Side-chain substitutions in a minibinder

A tryptophan stands out from a helix of the target, with aromatic and basic neighbours on either side. The target is an Elusimicrobiota bacterium protein containing a tRNA(Ile)-lysidine/2-thiocytidine synthase N-terminal domain.

Target sequence: MIYINMQDKKIVDIVFKKVGKALGDYQMIDDNDRILVAISGGEDSITLFDVLKEKQKFLPVKYIIYSVYIDFFGSNYTNSSLEKYLKECSAEHFVIKKNLEGTKQKFSCFWCSWNRRKEIFLLAKKLGCRKVALGHNLDDIVVTFLMNLFYHGEISTMPPKLEMFKGEIVLIRPLVYLTKDEIHRYVEYKNLPLLNSNCPYQTDENFQRRKYLMELVNQLQTYWPNIKKNIFNSLKKIRYEYLV

Starting binder: DDDSFDDEDLREFIKEMLKKFEKLLEMVENGDSDFDDEDDEELEDIFEMMLFSMVEDGYLNFSEGDLANFGKWSDEQIAQALKEIMEFLRKLL

The two are predicted to dock like this:
């Protein structure tokens, strides 16, 4: 039974500190930035949006937040509490609806992923948004690192800040210090509007590999509670003289 | 609904992308291309978007780490990535 803890007001301070630290450590936001936030309707993307909105009051830089919601599988988005929230809190809010259910299952994940990224980047260019914010969190960083380690023999992960198109667009991932649990607690405390995905496809091989590694890391966390943070920190704390 | 996508729309997209990527591959294999054209810049951006998306999703034999030096990739690295993307797209037909 999940109980909403209306007394968990410290979660806001924790989330704000960790997001603020990521913004500073990677210099993610410049003054007068136009930032496009990609909204999936899940906890990560909505937390990203809300934190960036709330931190505008406190950060020494000024920026403008635009949001885009992309619906490929027919959600109840129109007139939802999520739509009202995004319209109220964004400088401008965009909705892209495309029905992808008519495609063959074996490549539906590719088609969905490509269309989502294409629409986000094209919109960012059209709006003059040099920054595109994505809701990847610490768990995503850890899983990507393990994917690269196990399948490529490489020490790498998704970067918290990534220049694309010769610097025309910069991807930022402000939630990289947050665990999925911290994001969930933030959503519950703030009572943020969510919208469930209607994606019918869960059979992609890469998706299954990532799911397995996420489950493995969560099992290991019962023995080593700090394992996610330690994996992340190991990528910054390198002892070159003790490597092969 | 006119906004619906089906298998025919996907096949048409793939055929168009393959044609465009074959043009880009030929330009890269010739050792020098005039990327000053607005159409060539758009094709380069499409390639970059698809490359990064497919690497992140695990569809290619590249890692995120391979992309770290993308702006400094040799023509051989670009050609190899184009060939892998095109092979993946052909399998979807």
């Amino acid at each position: 039974m999940i109980y909403i803890n209306m007394q968990d007001k410290k979660i806001v301070d924790i989330v704000f500190k960790k997001v603020g630290k990521a913004l500073g450590d990677y210099q993610m936001i410049d003054d007068n930035d136009r930032i496009l936030v990609a909204i999936s309707g899940g906890e990560d993307s909505i937390t990203l949006f809300d934190v960036l909105k709330e931190k505008q009051k406190f950060l020494p830089v000024k920026y403008i937040i635009y949001s885009v919601y992309i619906d490929f599988f027919g959600s109840n988005y129109t007139n939802s509490s999520l739509e009202k929230y995004l319209k109220e809190c964004s400088a401008e809010h965009f909705v892209i609806k495309k029905n992808l259910e008519g495609t063959k299952q074996k490549f539906s994940c590719f088609w969905c992923s490509w269309n989502r990224r294409k629409e986000i980047f094209l919109l960012a260019k059209k709006l003059g948004c040099r920054k595109v914010a994505l809701g990847h969190n610490l768990d995503d960083i850890v899983v990507t690192f393990l994917m690269n380690l196990f399948y490529h023999g490489e020490i790498s992960t998704m970067p918290p800040k990534l220049e694309m198109f010769k610097g025309e667009i910069v991807l930022i991932r402000p939630l990289v210090y947050l665990t999925k649990d911290e994001i969930h607690r933030y959503v519950e405390y703030k009572n943020l509007p969510l919208l469930n995905s209607n994606c019918p496809y869960q059979t992609d091989e890469n998706f299954q590999r990532r799911k397995y590694l996420m489950e493995l890391v969560n099992q290991l966390q019962t023995y080593w509670p700090n394992i996610k943070k330690n994996i992340f920190n190991s990528l910054k704390k390198i002892r070159y003289e003790y490597l092969v | 609904d006119d906004d619906s996508f089906d298998d025919e729309d996907l096949r048409e997209f793939i055929k168009e992308m393959l044609k465009k990527f074959e043009k880009l591959l030929e330009m890269v294999e010739n050792g020098d291309s005039d990327f000053d054209d607005e159409d060539d810049e758009e094709l380069e951006d499409i390639f970059e978007m698809m490359l990064f998306s497919m690497v992140e999703d695990g569809y290619l034999n590249f890692s995120e780490g391979d992309l770290a030096n993308f702006g400094k990739w040799s023509d051989e690295q670009i050609a190899q990535a184009l060939k892998e993307i095109m092979e993946f797209l052909r399998k979807l037909l």

All structures and binding outcomes here are computed, not measured, and may be mistaken. Residues cited with numbers up to 93 belong to the binder, and higher ones, such as that tryptophan, W114, belong to the target. Each step modifies the working design, initially the starting binder, and only predicted improvements are kept.

Q: Is F5L+D6E+L89R estimated to strengthen, weaken or preserve binding?

A: It weakens binding greatly, by this estimate. Loop residue F5 rests against L100 and W111 and shares a backbone hydrogen bond with N99, while L89 in helix 4 touches F110. Neither replacement holds a steady contact, and position 6 stays peripheral. Lost hydrophobic packing is a likely cause, though no single substitution can be blamed.

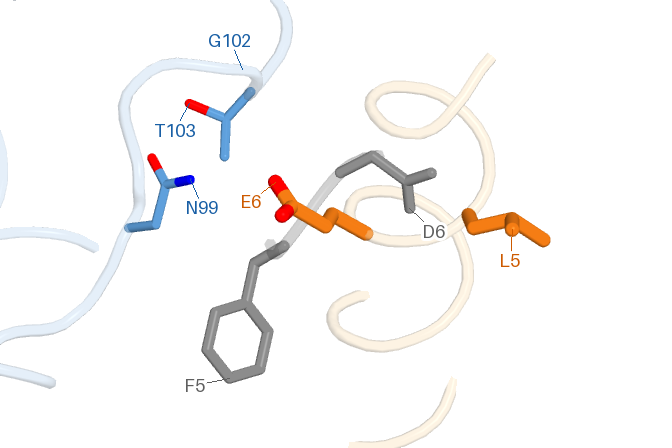
F5L+D6E near target N99, G102 and T103, with the old binder overlaid on the new pose, old side chains gray, new ones orange and target residues blue. Each close-up shows one of several predicted models, with close polar atoms joined by dashes; the text counts only contacts that most of the models share.

Q: What is the expected binding outcome of S4N?

A: Probably unchanged binding. Serine and asparagine, both small and polar, only graze N99 from this loop position.

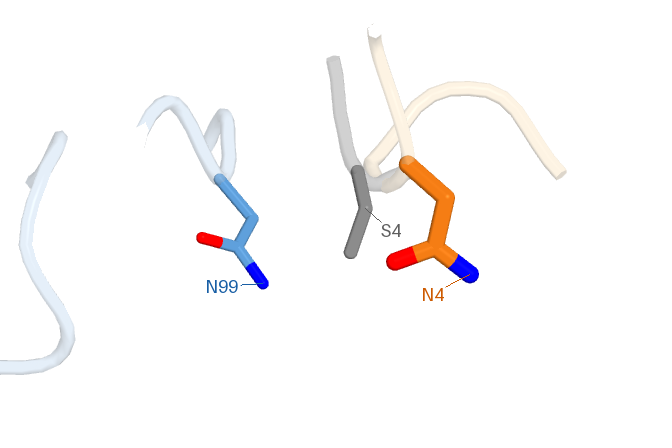
S4N beside target N99.

Q: Is E64Q predicted to improve on the working design?

A: No, it is predicted to be roughly equal. In helix 3, E64 touches T144 and T157 and hydrogen-bonds to N148. Glutamine bonds to the M158 backbone instead, apparently an even trade.

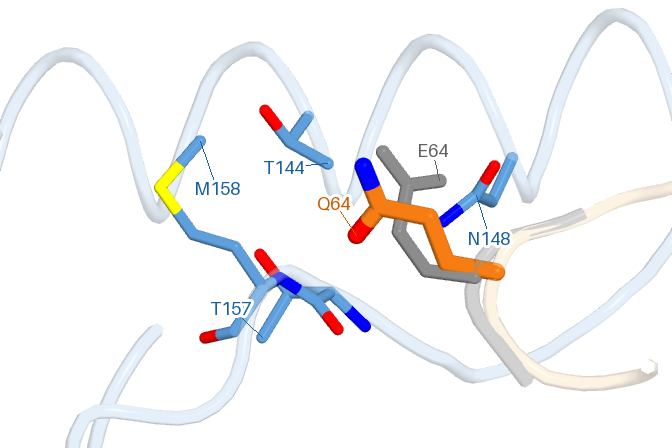
E64Q among target T144, N148, T157 and M158.

Q: Should predicted binding after E48K be classed as increased, decreased or unchanged?

A: Decreased, by a wide margin. E48 in helix 2 lies against M164 and F165 and hydrogen-bonds to the F165 backbone. Lysine reverses the charge and cannot accept such a bond, which may explain the loss, but this variant cannot be placed reliably on the target.

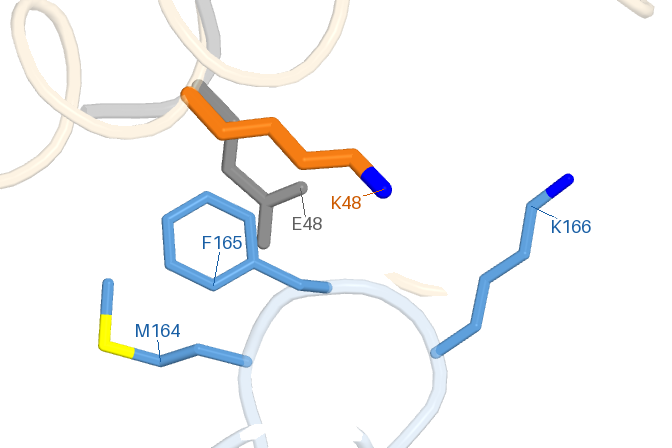
E48K with target M164, F165 and K166.

Q: True or false: E48Y weakens predicted binding.

A: True, it is modelled as weaker. Tyrosine still lies against M164 and F165 but loses the backbone hydrogen bond. Together with the lysine result, this suggests that glutamate's carboxylate matters here.

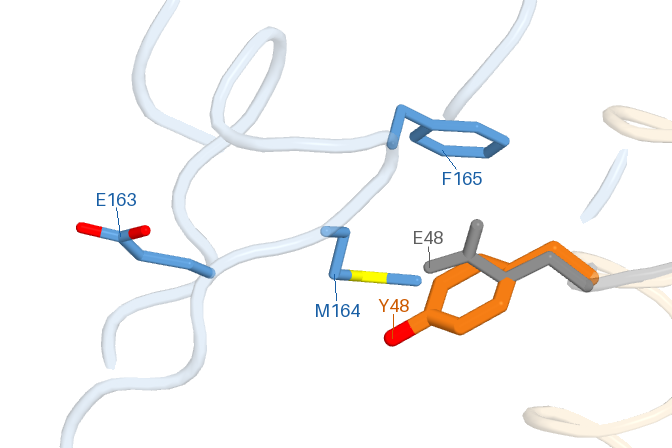
E48Y beside target E163, M164 and F165.

Q: Assume D57A is introduced. Is binding predicted to drop?

A: No, it is predicted to stay level. This helix 2 position gives up a hydrogen bond to S113 and a salt bridge to R117, keeping its backbone bond to N206. A new salt bridge between binder E44 and target K166 may compensate.

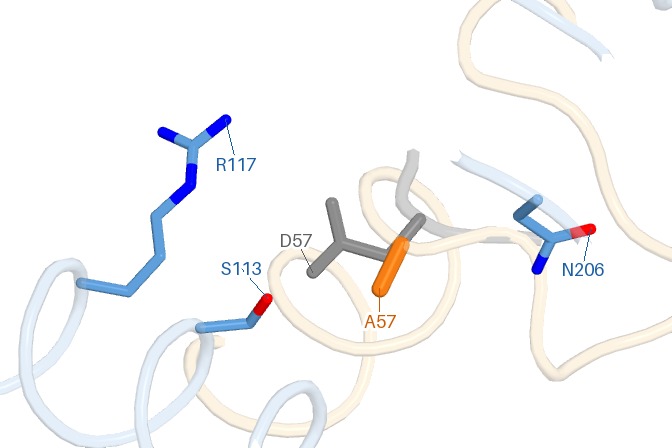
D57A with target S113, R117 and N206.

Q: What is the best estimate for F5Y+E44Y+F52E: stronger, weaker or preserved binding?

A: Weaker, by this estimate. Y5 keeps phenylalanine's contacts and adds K98, while Y44 loses a marginal contact with K166. In helix 2, E52 leaves L162, reaches L171 and forms salt bridges with R117 and R173. These may not repay placing a charge among hydrophobic residues, although its effect is not isolated.

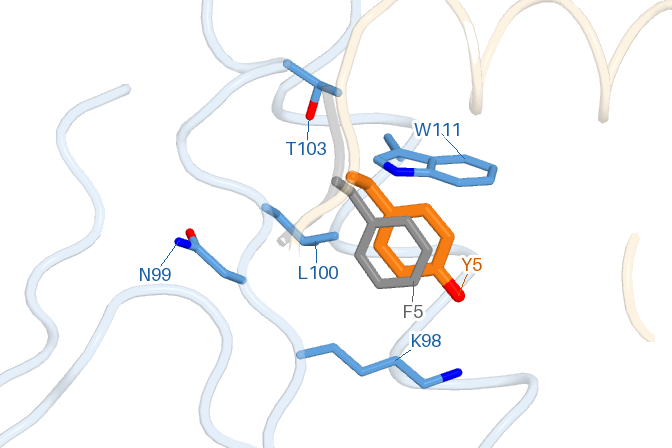
F5Y near target K98, N99, L100 and W111.

Q: What outcome is expected from F88A?

A: Binding probably stays the same. Removing this helix 4 ring ends its contact with F110, but binder M50 now reaches F110 and may cover for it.

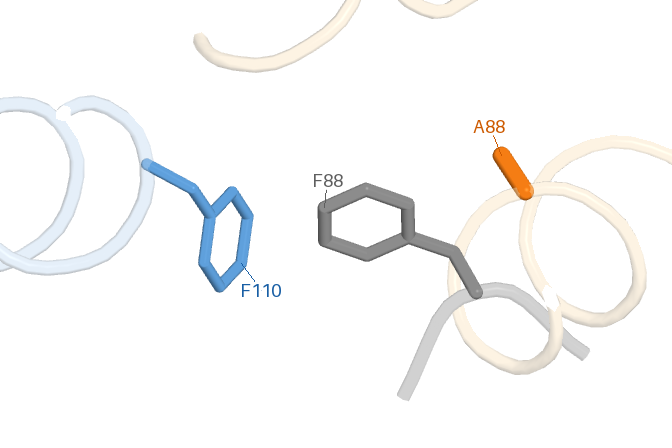
F88A beside target F110.

Q: Is D6L+L10F+F52H a predicted improvement?

A: No, the prediction is a large setback. In helix 1, F10 keeps W111 but exchanges F107 for F110. H52 offers L162 and M164 a more polar ring, and L6 has no lasting contact. Binder F5 loses its packing and D7 its bond to K104, so the bulkier F10 may unsettle its neighbours.

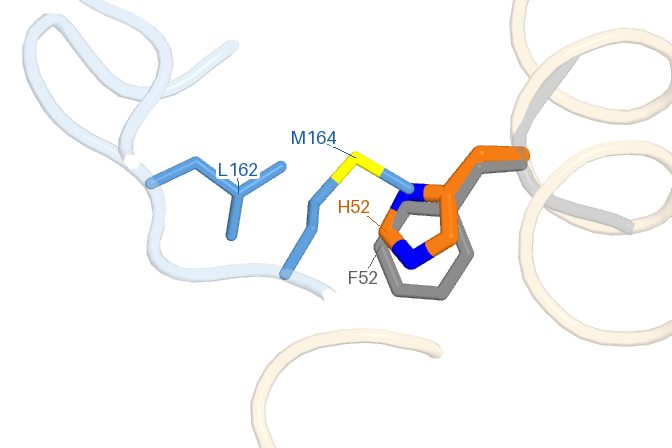
F52H with target L162 and M164.

Q: Is computed binding increased, decreased or unchanged by F52S+F62H+D66N?

A: Decreased, as computed. S52 hydrogen-bonds to R117 but abandons L162 and M164. Loop position 62 remains marginal, and N66 removes a negative charge near E154. That relief and several new contacts seem insufficient to replace the F52 ring, though the three effects cannot be separated.

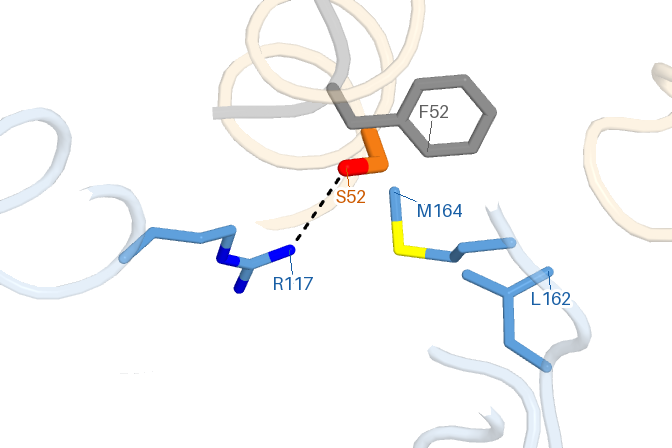
F52S near target R117, L162 and M164.

Q: True or false: L10I makes for a weaker binder in the model.

A: False, it is predicted to be stronger, and L10I joins the working design. Isoleucine touches F107 and W111 as leucine does, but branches closer to the backbone. That shape may seat the neighbouring segment better: binder D3 reaches K97, F5 adds a backbone bond to E101, and D7 meets F107, although some contacts elsewhere lapse.

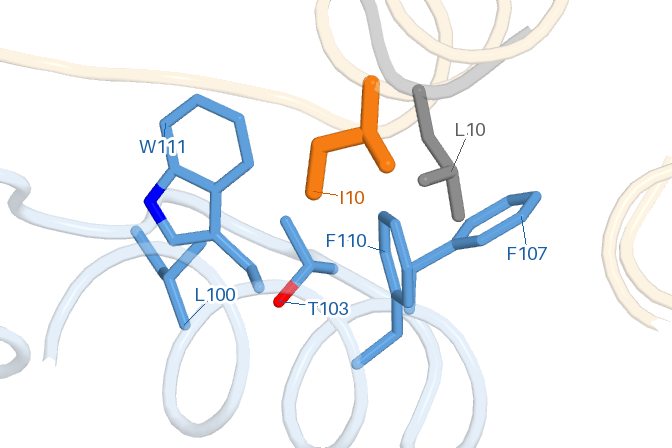
L10I among target T103, F107, F110 and W111.

Q: Suppose F5W+Y59K+S63T is introduced. Does predicted binding fall?

A: No, it is predicted to rise, and all three loop substitutions are kept. W5 adds L100 to its packing against K98 and W111, while losing the E101 bond. K59 forms a salt bridge with D204, which tyrosine only brushes. T63 retains the hydrogen bond to E154 and extends its packing from H152 to N148 and E154. Any of these could contribute.

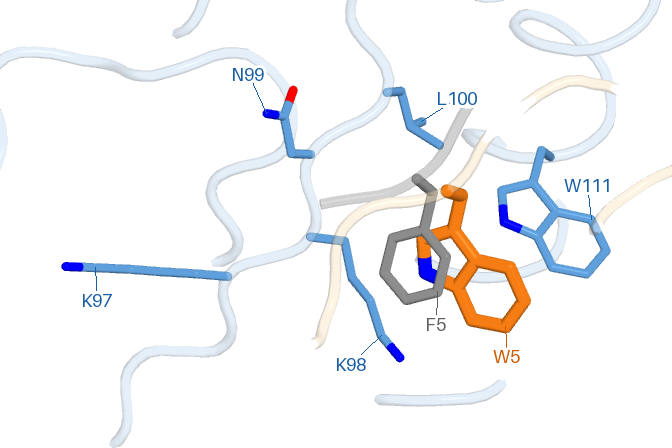
F5W near target K98, N99, L100 and W111.

Q: Is M49I+T63Y+L89Y estimated to strengthen, weaken or preserve binding?

A: It weakens binding sharply, by this estimate. In helix 2, I49 gains R117 and L122 but loses W114. Y63 loses all of threonine's steady contacts, while Y89 still touches F110. Flexible methionine and compact threonine may simply fit better, though neither is tested alone.

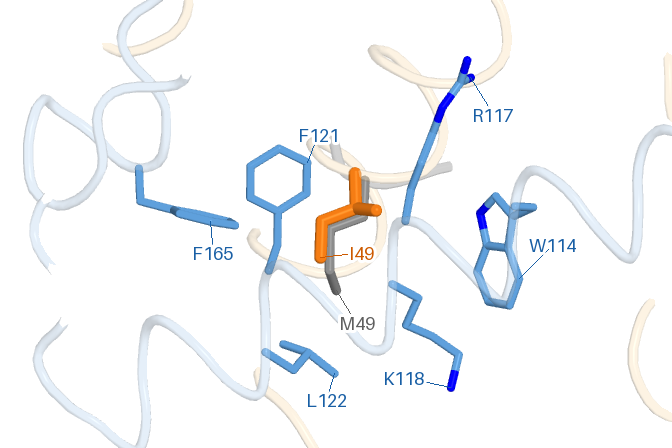
M49I among target W114, R117, K118, F121, L122 and F165.

Q: What is the expected binding outcome of F88L?

A: Probably little change. Leucine loses the F110 contact, while binder I10 and F13 pick it up. As with alanine, the ring at position 88 appears dispensable.

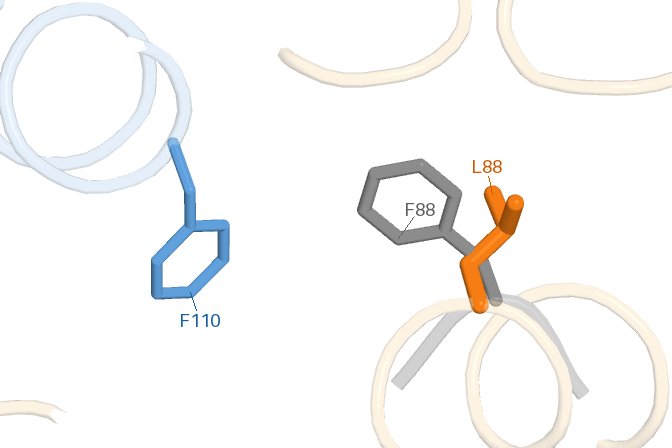
F88L beside target F110.

Q: Is D1S+F13G+D57G predicted to beat the working design?

A: No, the two are modelled as about equal. Position 1 stays unengaged, G13 gives up most helix 1 packing at that position against W111 and W114, and G57 loses its bonds to S113 and N206. Binder I14 and M17 now reach the two tryptophans, perhaps filling in.

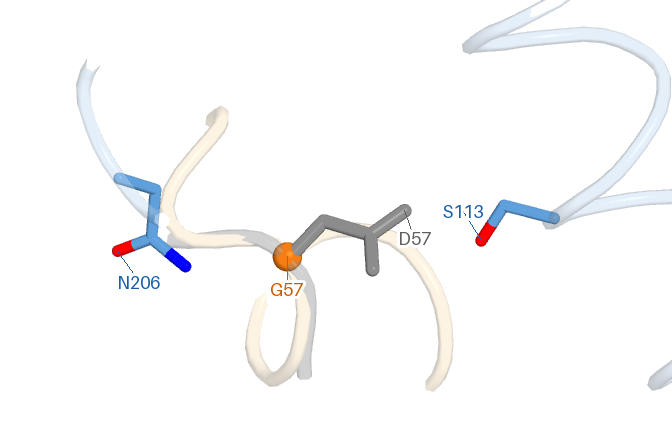
D57G with target S113 and N206.

Q: Does D1E leave predicted binding increased, decreased or unchanged?

A: Unchanged, in the prediction. Neither acidic residue engages the target steadily from the tip of the chain.

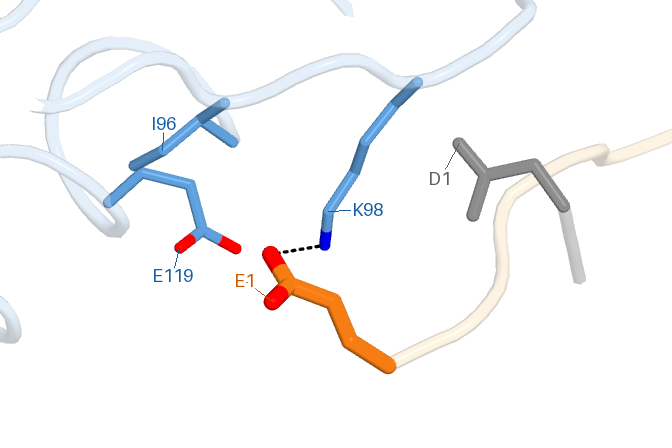
D1E with target I96, K98 and E119, the old binder overlaid on the new pose.

Q: True or false: I10W+F13L+G58L lowers predicted binding.

A: True, it is modelled as much weaker. W10 adds L100, L13 loses W114, and loop residue L58 gains M147, Y151 and H152. Meanwhile, binder D3 and W5 lose their backbone bonds to N99. Since position 13 tolerates glycine in an earlier step, added bulk at 10 or 58 is the likelier cause.

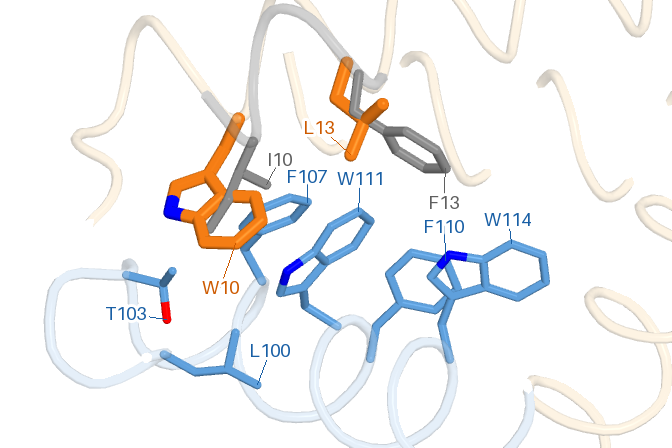
I10W+F13L near target L100, F107, W111 and W114.

The best predicted design is the starting binder with F5W+L10I+Y59K+S63T, and its interface is modelled with confidence.

Final sequence: DDDSWDDEDIREFIKEMLKKFEKLLEMVENGDSDFDDEDDEELEDIFEMMLFSMVEDGKLNFTEGDLANFGKWSDEQIAQALKEIMEFLRKLL

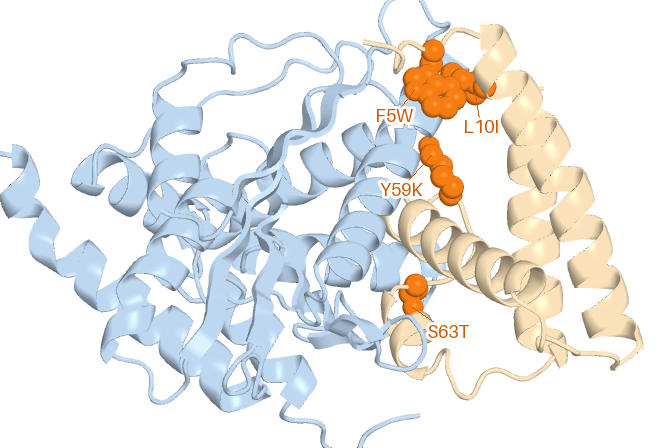
The final complex, with the target pale blue, the binder pale orange and the substituted side chains as orange spheres.

The predictions favor hydrophobic cover for the target's aromatic helix. Isoleucine at binder position 10, against F107 and W111, is the only gain traced to a single substitution. An aromatic residue at 5 also appears useful, with its backbone paired to N99. In helix 2, they favor glutamate at 48 for the F165 backbone and, on evidence from combined substitutions, methionine at 49 against W114 and phenylalanine at 52 against L162 and M164. Lysine at 59 near D204 and threonine at 63 near E154 are favored as a group with W5.

Binder positions 1, 4, 13, 57, 64 and 88 tolerate at least one replacement with little predicted change. The predictions argue most directly against lysine or tyrosine at 48. Less directly, they disfavor polar residues at 52, large rings at 10 or 63, and replacing leucine at 89 with arginine or tyrosine.